A binder at this site had to reconcile two kinds of chemistry: aromatic and proline side chains that offer nonpolar surface, and acidic groups that are costly to bury without a partner. The target was the Activator of Hsp90 ATPase homologue 1/2-like C-terminal domain-containing protein from Promicromonospora, possibly a single domain of it, and the binder was a nanobody.

Target sequence: MNAKDYDLQVERDIDGAAGNVFDAFLAVYDEPLPDWVLHSERDLRVGGVWDITFRPPGADAFQEHRVFTAIDRPHRLEYSAAIHEAGGRTYETAVVLLITEAGDRSQAQLTQSGFPDEQTRDEFAAAWPDVLDLIPARITQ

Starting nanobody: QVQLQESGGGLVQPGGSLRLSCAASGSISSFLVMGWYRQPPGKQREWVATITSKGKIAYADSVKGRFAISRDNAKNTVYLQMNDLKPEDTAVYYCNAFGRNVQSWGQGTQVTVSS

In silico complex, binder last:
Amino acid sequence: MNAKDYDLQVERDIDGAAGNVFDAFLAVYDEPLPDWVLHSERDLRVGGVWDITFRPPGADAFQEHRVFTAIDRPHRLEYSAAIHEAGGRTYETAVVLLITEAGDRSQAQLTQSGFPDEQTRDEFAAAWPDVLDLIPARITQ
Amino acid sequence: QVQLQESGGGLVQPGGSLRLSCAASGSISSFLVMGWYRQPPGKQREWVATITSKGKIAYADSVKGRFAISRDNAKNTVYLQMNDLKPEDTAVYYCNAFGRNVQSWGQGTQVTVSS
């Protein structure tokens, strides 16, 4: 018998070719770092690590440790994402990003699975659309 | 997409009080951290107060003991009660919501403390 898993799915239509959208997704925390990101570093290859430390002002820091599990540019990116919460709770999730082209636009579909509870899933589900909305600004020629 | 709308700003004399409100288009229980920032005239935006989804609260040193942040999940609203206002508190006040991996800003509301 399996305990309940909690999963999310979000979609966004984005102006741009799939390759540009793919690269921009990876760049959302690049230099200059957002003032709520203390560290972001990645090694883009299967088995490579993407480490990110978040710290909103007045709150404790928390980290994501991501390991790339599949890279099929420009259409598919997969990674595990281990969340290290400020209170010490740690859990592992899986992220799949799919990008499809329609004309000169793309659709990004993101799923993340394996959340430990519904509230944690809902918090990420509320955040992902705004993350994907950062992509257009990172599509710089 | 979360939209944040501040209200409650205005002109007040030194020593006075104001209560700012930040109404969210989505459920505020989904945000890890909500807070208030301010931008004084000619200065950079600075952090004022934070309340987490678990109810932990923090303040900038300059406002401790005078300002109180709170939230009402049923009304999807975060508040900033500002007491004993000083001319130095004059600024545009911005609501901010931080989800798990991104933040969102409101449009701002002007607070002016002047005799």
């Amino acid at each position: 018998m399996n305990a309940k898993d909690y999963d999310l799915q979000v979609e966004r239509d984005i102006d741009g070719a799939a390759g540009n959208v793919f690269d921009a997704f990876l760049a959302v925390y690049d230099e200059p770092l957002p003032d709520w990101v203390l560290h972001s570093e990645r090694d883009l290859r299967v088995g490579g690590v993407w480490d990110i430390t978040f710290r909103p002002p007045g709150a404790d820091a928390f980290q994501e440790h991501r390991v790339f599990t599949a890279i099929d540019r420009p259409h598919r990116l997969e990674y595990s994402a281990a969340i290290h919460e400020a209170g010490g709770r740690t859990y592992e999730t899986a992220v799949v990003l799919l990008i499809t082209e329609a004309g000169d636009r793309s659709q990004a579909q993101l799923t993340q699975s394996g959340f430990p509870d519904e509230q944690t899933r809902d918090e990420f589900a509320a955040a992902w659309p705004d993350v994907l909305d950062l992509i257009p600004a990172r599509i710089t020629q | 997409q979360v939209q944040l709308q501040e209200s409650g700003g205005g002109l007040v004399q030194p020593g006075g009080s104001l209560r700012l409100s930040c109404a969210a288009s989505g459920s505020i229980s989904s945000f890890l951290v909500m807070g208030w920032y301010r931008q004084p005239p000619g200065k950079q935006r600075e952090w004022v107060a934070t309340i987490t989804s678990k109810g932990k609260i923090a303040y900038a040193d300059s406002v401790k003991g005078r300002f109180a942040i709170s939230r009402d999940n049923a009304k999807n609203t975060v508040y900033l009660q500002m007491n004993d206002l000083k001319p130095e508190d004059t600024a545009v006040y911005y609501c901010n919501a931080f989800g798990r991996n991104v933040q969102s800003w409101g449009q701002g509301t002007q607070v002016t403390v002047s005799s």

All structures and binding changes described here were computed predictions, not laboratory observations. Residues are numbered sequentially along each chain, not by an antibody scheme. Each candidate carried swaps in the nanobody and was compared with the parent, the best design up to that point.

## Candidate 1: CDR1 and CDR3

In Ser30→His/Leu32→Trp/Arg100→Met, the serine had grazed the target's Asp122, Glu123 and Ala126, and the leucine had rested on its Phe62. The arginine had formed salt bridges to target Glu85 and Glu123 and a hydrogen bond to Tyr91. Predicted affinity was reduced. No reliable pose emerged; losing the positive charge may have mattered, but that swap was not isolated.

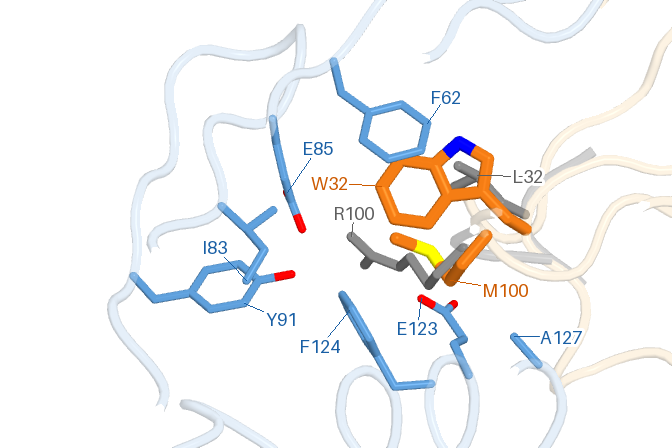
Arg100→Met and Leu32→Trp near target Phe62, Glu85 and Glu123, with old side chains gray, new ones orange and target residues blue. Only one of the repeated predictions is pictured each time, with dashes for its possible hydrogen bonds; a bond that most other predictions lack is treated as absent in the text.

## Candidate 2: CDR1 and CDR3

Ser30→Gly/Arg100→His/Ser104→Thr altered two of the same positions, plus a serine hydrogen-bonded to target Asp130. The modelled grip was far looser than before, and the pose was uncertain. Histidine, shorter than arginine and mostly neutral, plausibly served the target's glutamates poorly, though the other swaps could have contributed.

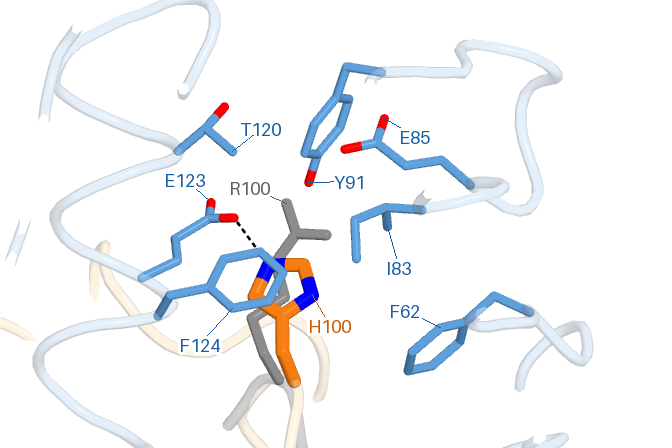
Arg100→His among target Glu85, Tyr91, Glu123 and Phe124.

## Candidate 3: CDR1 and CDR3

Ser30→Arg/Gly99→Ser/Asn101→Gly again replaced the grazing serine. Gly99 had lain lightly against target Ala127, while Asn101 had contacted target Phe54 and Val131 and hydrogen-bonded through its backbone to Tyr29. This candidate was predicted to be affinity-enhancing and became the parent.

Arg30 now packed against target Ala126, Ser99 still only brushed Ala127, and Gly101 kept the backbone bond. The binder's Gln103 gained a hydrogen bond to target Trp36, while its Ser104 lost the one to Asp130. The asparagine side chain thus seemed dispensable, but no single swap could be credited.

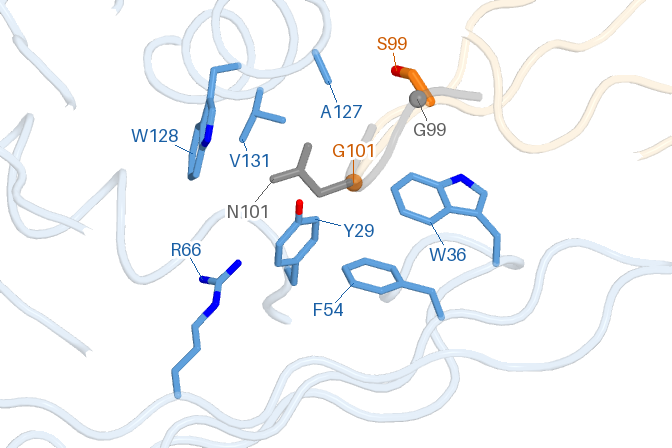
Asn101→Gly and Gly99→Ser near target Tyr29, Phe54, Ala127 and Val131.

## Candidate 4: CDR1 and CDR3

Leu32→Phe/Phe98→Leu/Val102→Leu changed three nonpolar contacts. Leu32 had touched target Phe62; Phe98, the target's Trp36, Phe54, Pro56 and Phe62; and Val102, its Asp130 and Val131. The computed outcome for binding was a steep decline, with no dependable pose. All three positions stayed hydrophobic, suggesting that shape mattered too.

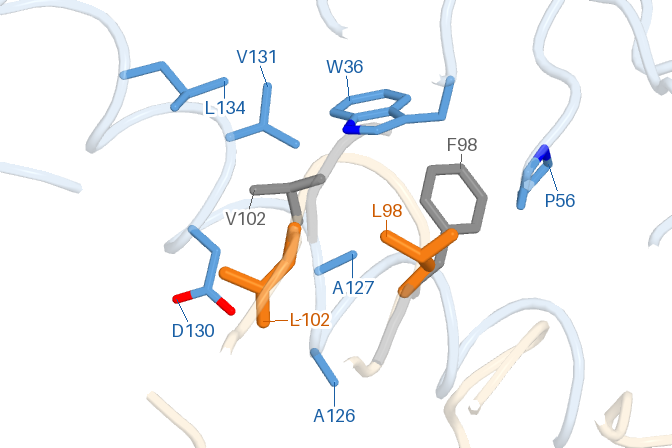
Phe98→Leu and Val102→Leu, overlaid on the parent's pose, near target Trp36, Pro56, Asp130 and Val131.

## Candidate 5: CDR1

Met34→Ile replaced a residue with no lasting target contact. The isoleucine form was predicted to grip less tightly. Ile34 made no steady contact either. The binder's Ser99 gained packing on target Ala127, but Thr50 lost its hold on target Pro57 and Gly58, and Gln103 its bond to Trp36. The branched side chain may have shifted the loops from within.

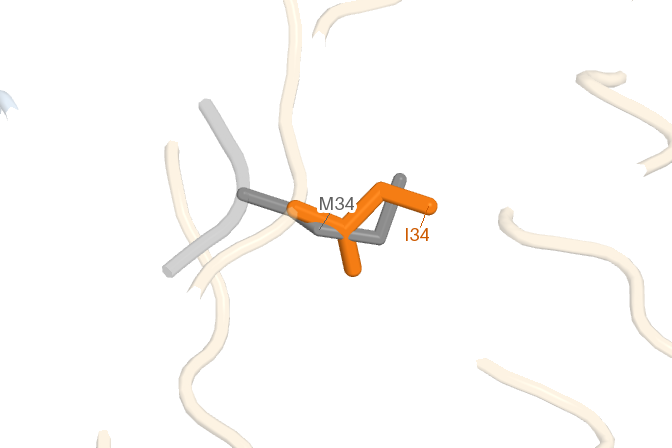
Met34→Ile, with no target residue close enough to be drawn.

## Candidate 6: CDR2

Ala58→Leu enlarged a side chain that had sat against target Gly58. In the model, the complex formed much less readily, and the binder could not be placed with confidence. A methyl group lying against the target's loop probably left little room for leucine.

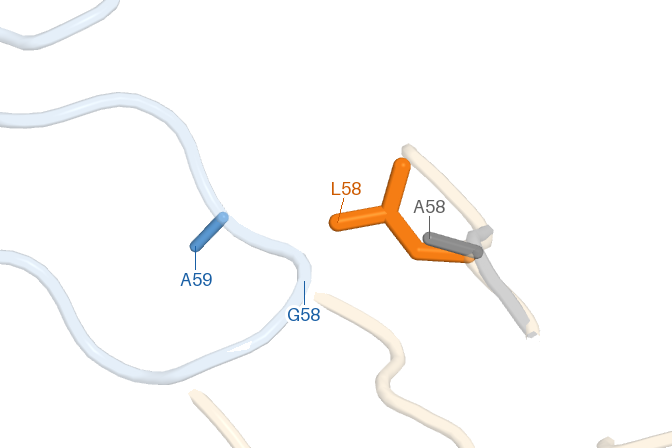
Ala58→Leu, overlaid on the parent's pose, beside target Gly58 and Ala59.

## Candidate 7: CDR1 and CDR3

Arg30→Lys/Phe98→Ser/Gly101→Ser changed the residues meeting target Ala126, the aromatic patch around Trp36, and Tyr29, respectively. Predicted affinity was greatly reduced, and no trustworthy pose was found. A small polar serine could hardly cover that patch, a plausible but unproven cause.

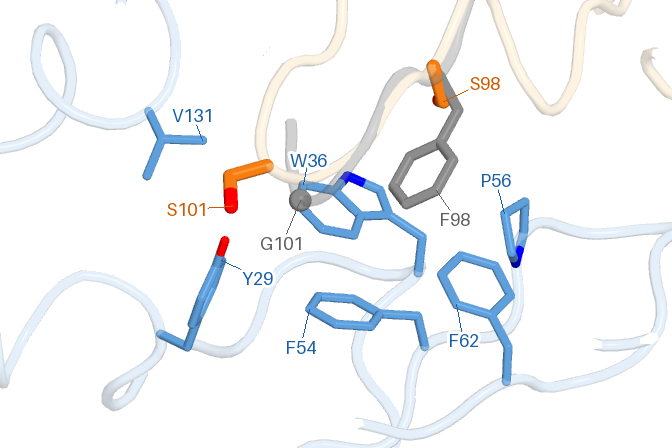
Phe98→Ser and Gly101→Ser, overlaid on the parent's pose, near target Tyr29, Trp36, Phe54 and Phe62.

## Candidate 8: CDR2

Thr52→Asn replaced a residue that had only skimmed target Ala59. The predicted grip was much looser than before. Asn52 found no steady partner, and the binder's Thr50 and Gln103 lost their hydrogen bonds to the target's Pro57 backbone and Trp36. Threonine may have helped shape CDR2, since its own slight contact did not explain so large an effect.

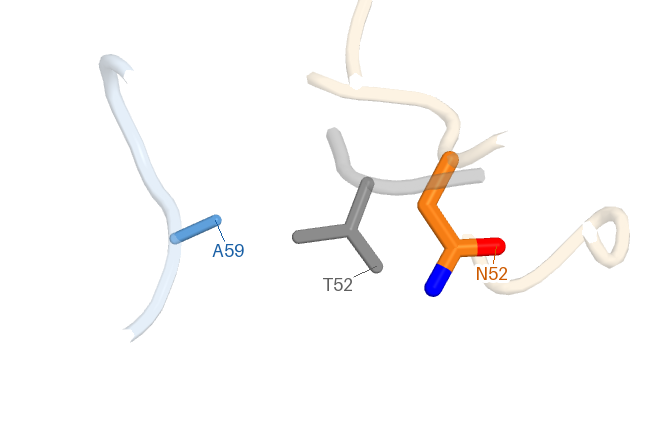
Thr52→Asn beside target Ala59.

## Candidate 9: CDR2

Ser53→Lys put a long, cationic side chain where serine had made no steady contact. The swap was predicted to be affinity-enhancing and was carried forward. Lys53 formed a salt bridge with target Glu123, which apparently outweighed the loss of the bond from the binder's Gln103 to target Trp36.

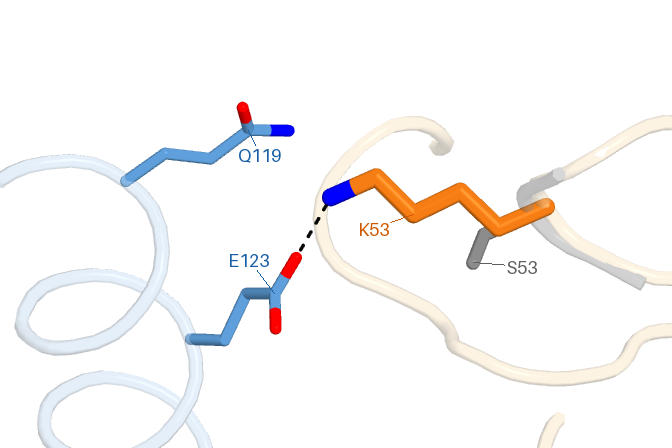
Ser53→Lys near target Gln119 and Glu123.

## Candidate 10: CDR2 and CDR3

In Thr50→Asn/Lys56→Arg/Gly101→Arg, the threonine had engaged the target's Pro57 backbone and Gly58, the lysine had paired with its Asp60, and the glycine had bonded to its Tyr29. The predicted result was a sharp decline in binding, without a credible pose. Crowding at position 101 or loss of the threonine's hydrogen bond could have been responsible.

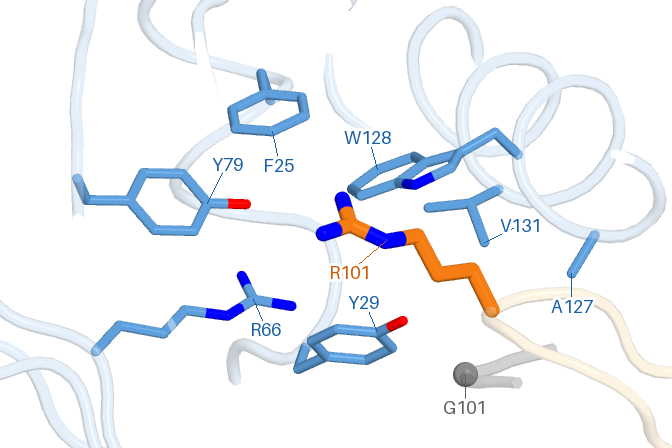
Gly101→Arg, overlaid on the parent's pose, near target Tyr29, Arg66, Trp128 and Val131.

## Candidate 11: CDR3

Ser104→Met changed a residue that by now only grazed target Asp130. The methionine form was expected to grip about as tightly, and the parent was retained. Met104 remained peripheral, which probably explained the tolerance. New packing by the binder's Arg100 on target Ala127 and Val102 on target Leu134 brought no clear benefit.

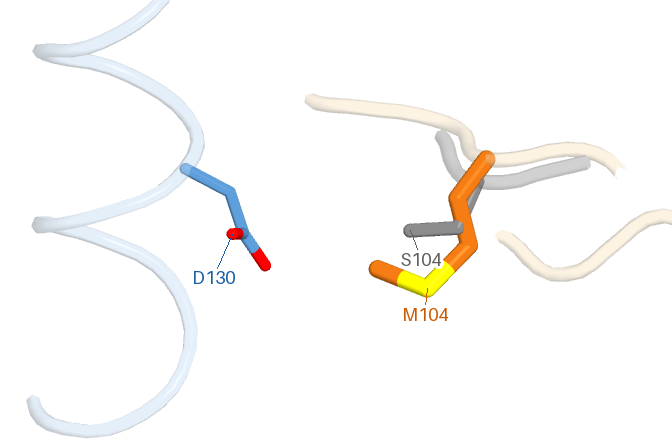
Ser104→Met beside target Asp130.

## Candidate 12: CDR3

Ser99→Ile added bulk where serine had brushed target Ala127. The complex was predicted to form less readily. Ile99 packed against target Glu123 and Ala127, and the binder's Ser104 regained its bond to Asp130, but Arg30 lost contact with target Ala126. The larger side chain may have displaced its neighbours along this helix.

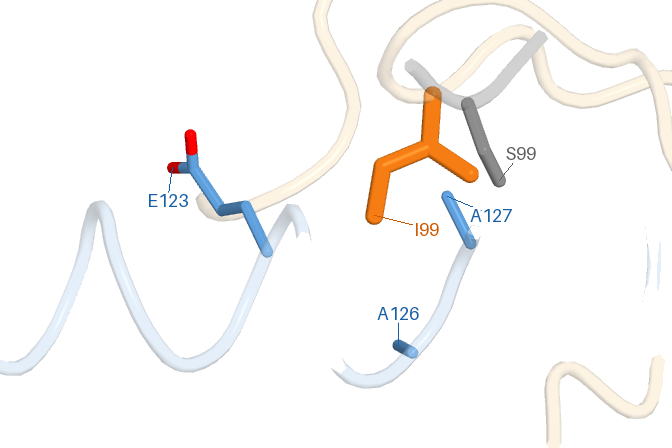
Ser99→Ile near target Glu123, Ala126 and Ala127.

## Candidate 13: CDR3

In Phe98→Val/Gly101→Val/Gln103→Tyr, the phenylalanine had covered target Trp36, Pro56 and Pro57, the glycine had bonded to Tyr29, and the glutamine had leaned on Trp36. Computed affinity fell sharply, leaving the pose unresolved. The ring at position 98 had again been removed, though either accompanying swap might also have clashed.

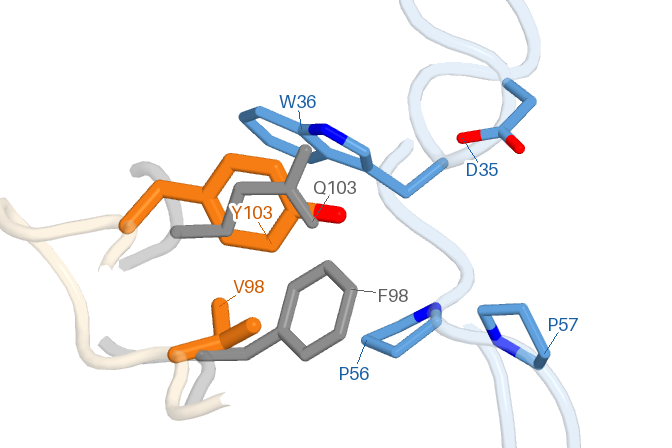
Gln103→Tyr and Phe98→Val, overlaid on the parent's pose, near target Asp35, Trp36, Pro56 and Pro57.

## Candidate 14: CDR1, CDR2 and CDR3

Leu32→Ile/Thr52→Met/Phe98→Lys altered the contacts with target Phe62, Ala59 and the Trp36 patch, respectively. The modelled grip was far looser, with no convincing pose. Burying lysine's charge against nonpolar rings was probably costly, although Thr52 had also been sensitive on its own.

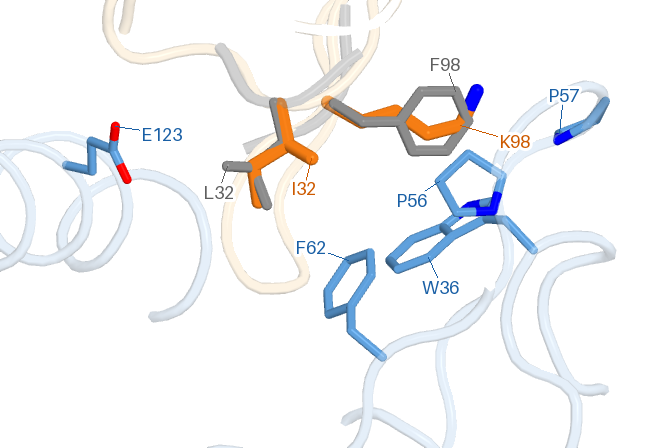
Phe98→Lys and Leu32→Ile, overlaid on the parent's pose, near target Trp36, Pro56, Pro57 and Phe62.

## Candidate 15: CDR3

Phe98→Trp enlarged the ring lying on target Trp36, Pro56 and Pro57. This candidate was predicted to be affinity-enhancing and became the parent. Trp98 packed against target Trp36, Phe54, Pro56 and Phe62, and the binder's Gln103 recovered its hydrogen bond to Trp36. The broader indole probably filled the aromatic patch more completely.

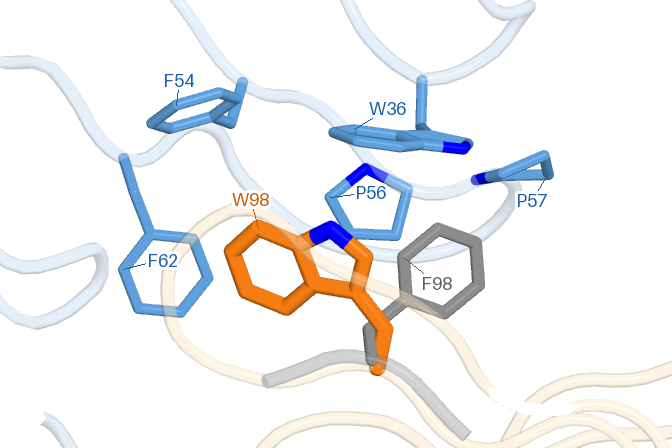
Phe98→Trp among target Trp36, Phe54, Pro56, Pro57 and Phe62.

## Candidate 16: CDR1 and CDR3

Leu32→Asn/Trp98→Phe/Ser99→Leu replaced the leucine on target Phe62, the indole in the aromatic patch, and a serine skimming target Glu123 and Ala127. The predicted outcome for binding was a decline.

Asn32 made no steady contact, and Phe98 reached only target Trp36 and Pro56. Leu99 packed on target Glu123, Ala126 and Ala127, but the binder's Arg30 lost a hydrogen bond to the Ala126 backbone, Arg100 its packing on Glu123, and Gln103 its bond to Trp36. This echoed the single swaps at positions 98 and 99, without apportioning blame.

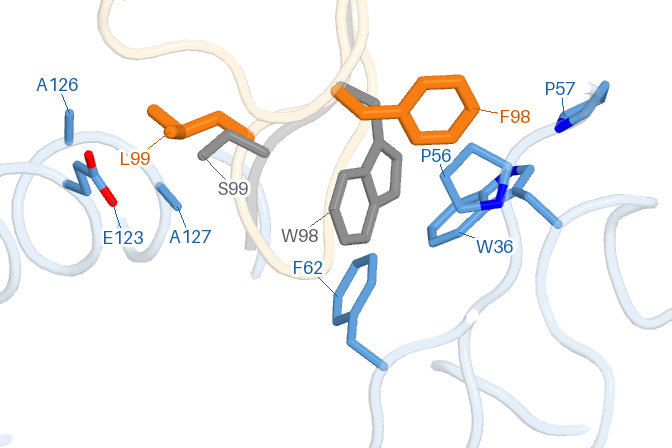
Trp98→Phe and Ser99→Leu near target Trp36, Pro56, Glu123 and Ala127.

## The design and its site

Candidate 15 was the best overall, carrying Ser30→Arg/Ser53→Lys/Phe98→Trp/Gly99→Ser/Asn101→Gly. It was predicted to bind far better than the starting nanobody, with a confidently modelled interface.

Final nanobody: QVQLQESGGGLVQPGGSLRLSCAASGSISRFLVMGWYRQPPGKQREWVATITKKGKIAYADSVKGRFAISRDNAKNTVYLQMNDLKPEDTAVYYCNAWSRGVQSWGQGTQVTVSS

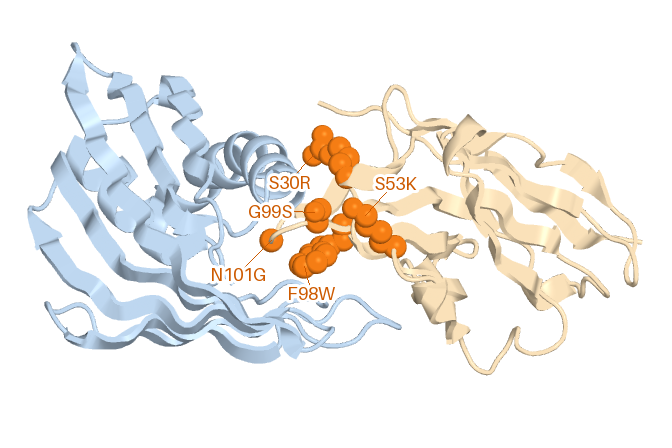
The final complex, with the target pale blue, the binder pale orange and side chains that differ from the start shown as orange spheres.

The predictions favored a large aromatic residue at binder position 98, preferably tryptophan, over the target's Trp36, Phe54, Pro56 and Phe62, flanked by Leu32 and Gln103. They also favored cations facing the target's acids: Lys53 at Glu123, Arg100 at Glu85 and Glu123, and Lys56 at Asp60. Of these charges, only Lys53 was tested alone.

Along the target's helix, the preferred design placed Arg30 on Ala126 and Val102 on Ala127, Asp130 and Val131, with a small residue at position 99 and glycine at 101. The target's loop from Pro56 to Ala59 was cradled by the binder's Val33, Tyr37, Trp47, Thr50 and Ala58.

The predictions argued against added bulk at binder positions 58 and 99, and against disturbing Met34 or Thr52 despite their minimal direct contact. Less conclusively, because other swaps always came with them, they disfavored removing the ring at position 98 or the charge at position 100.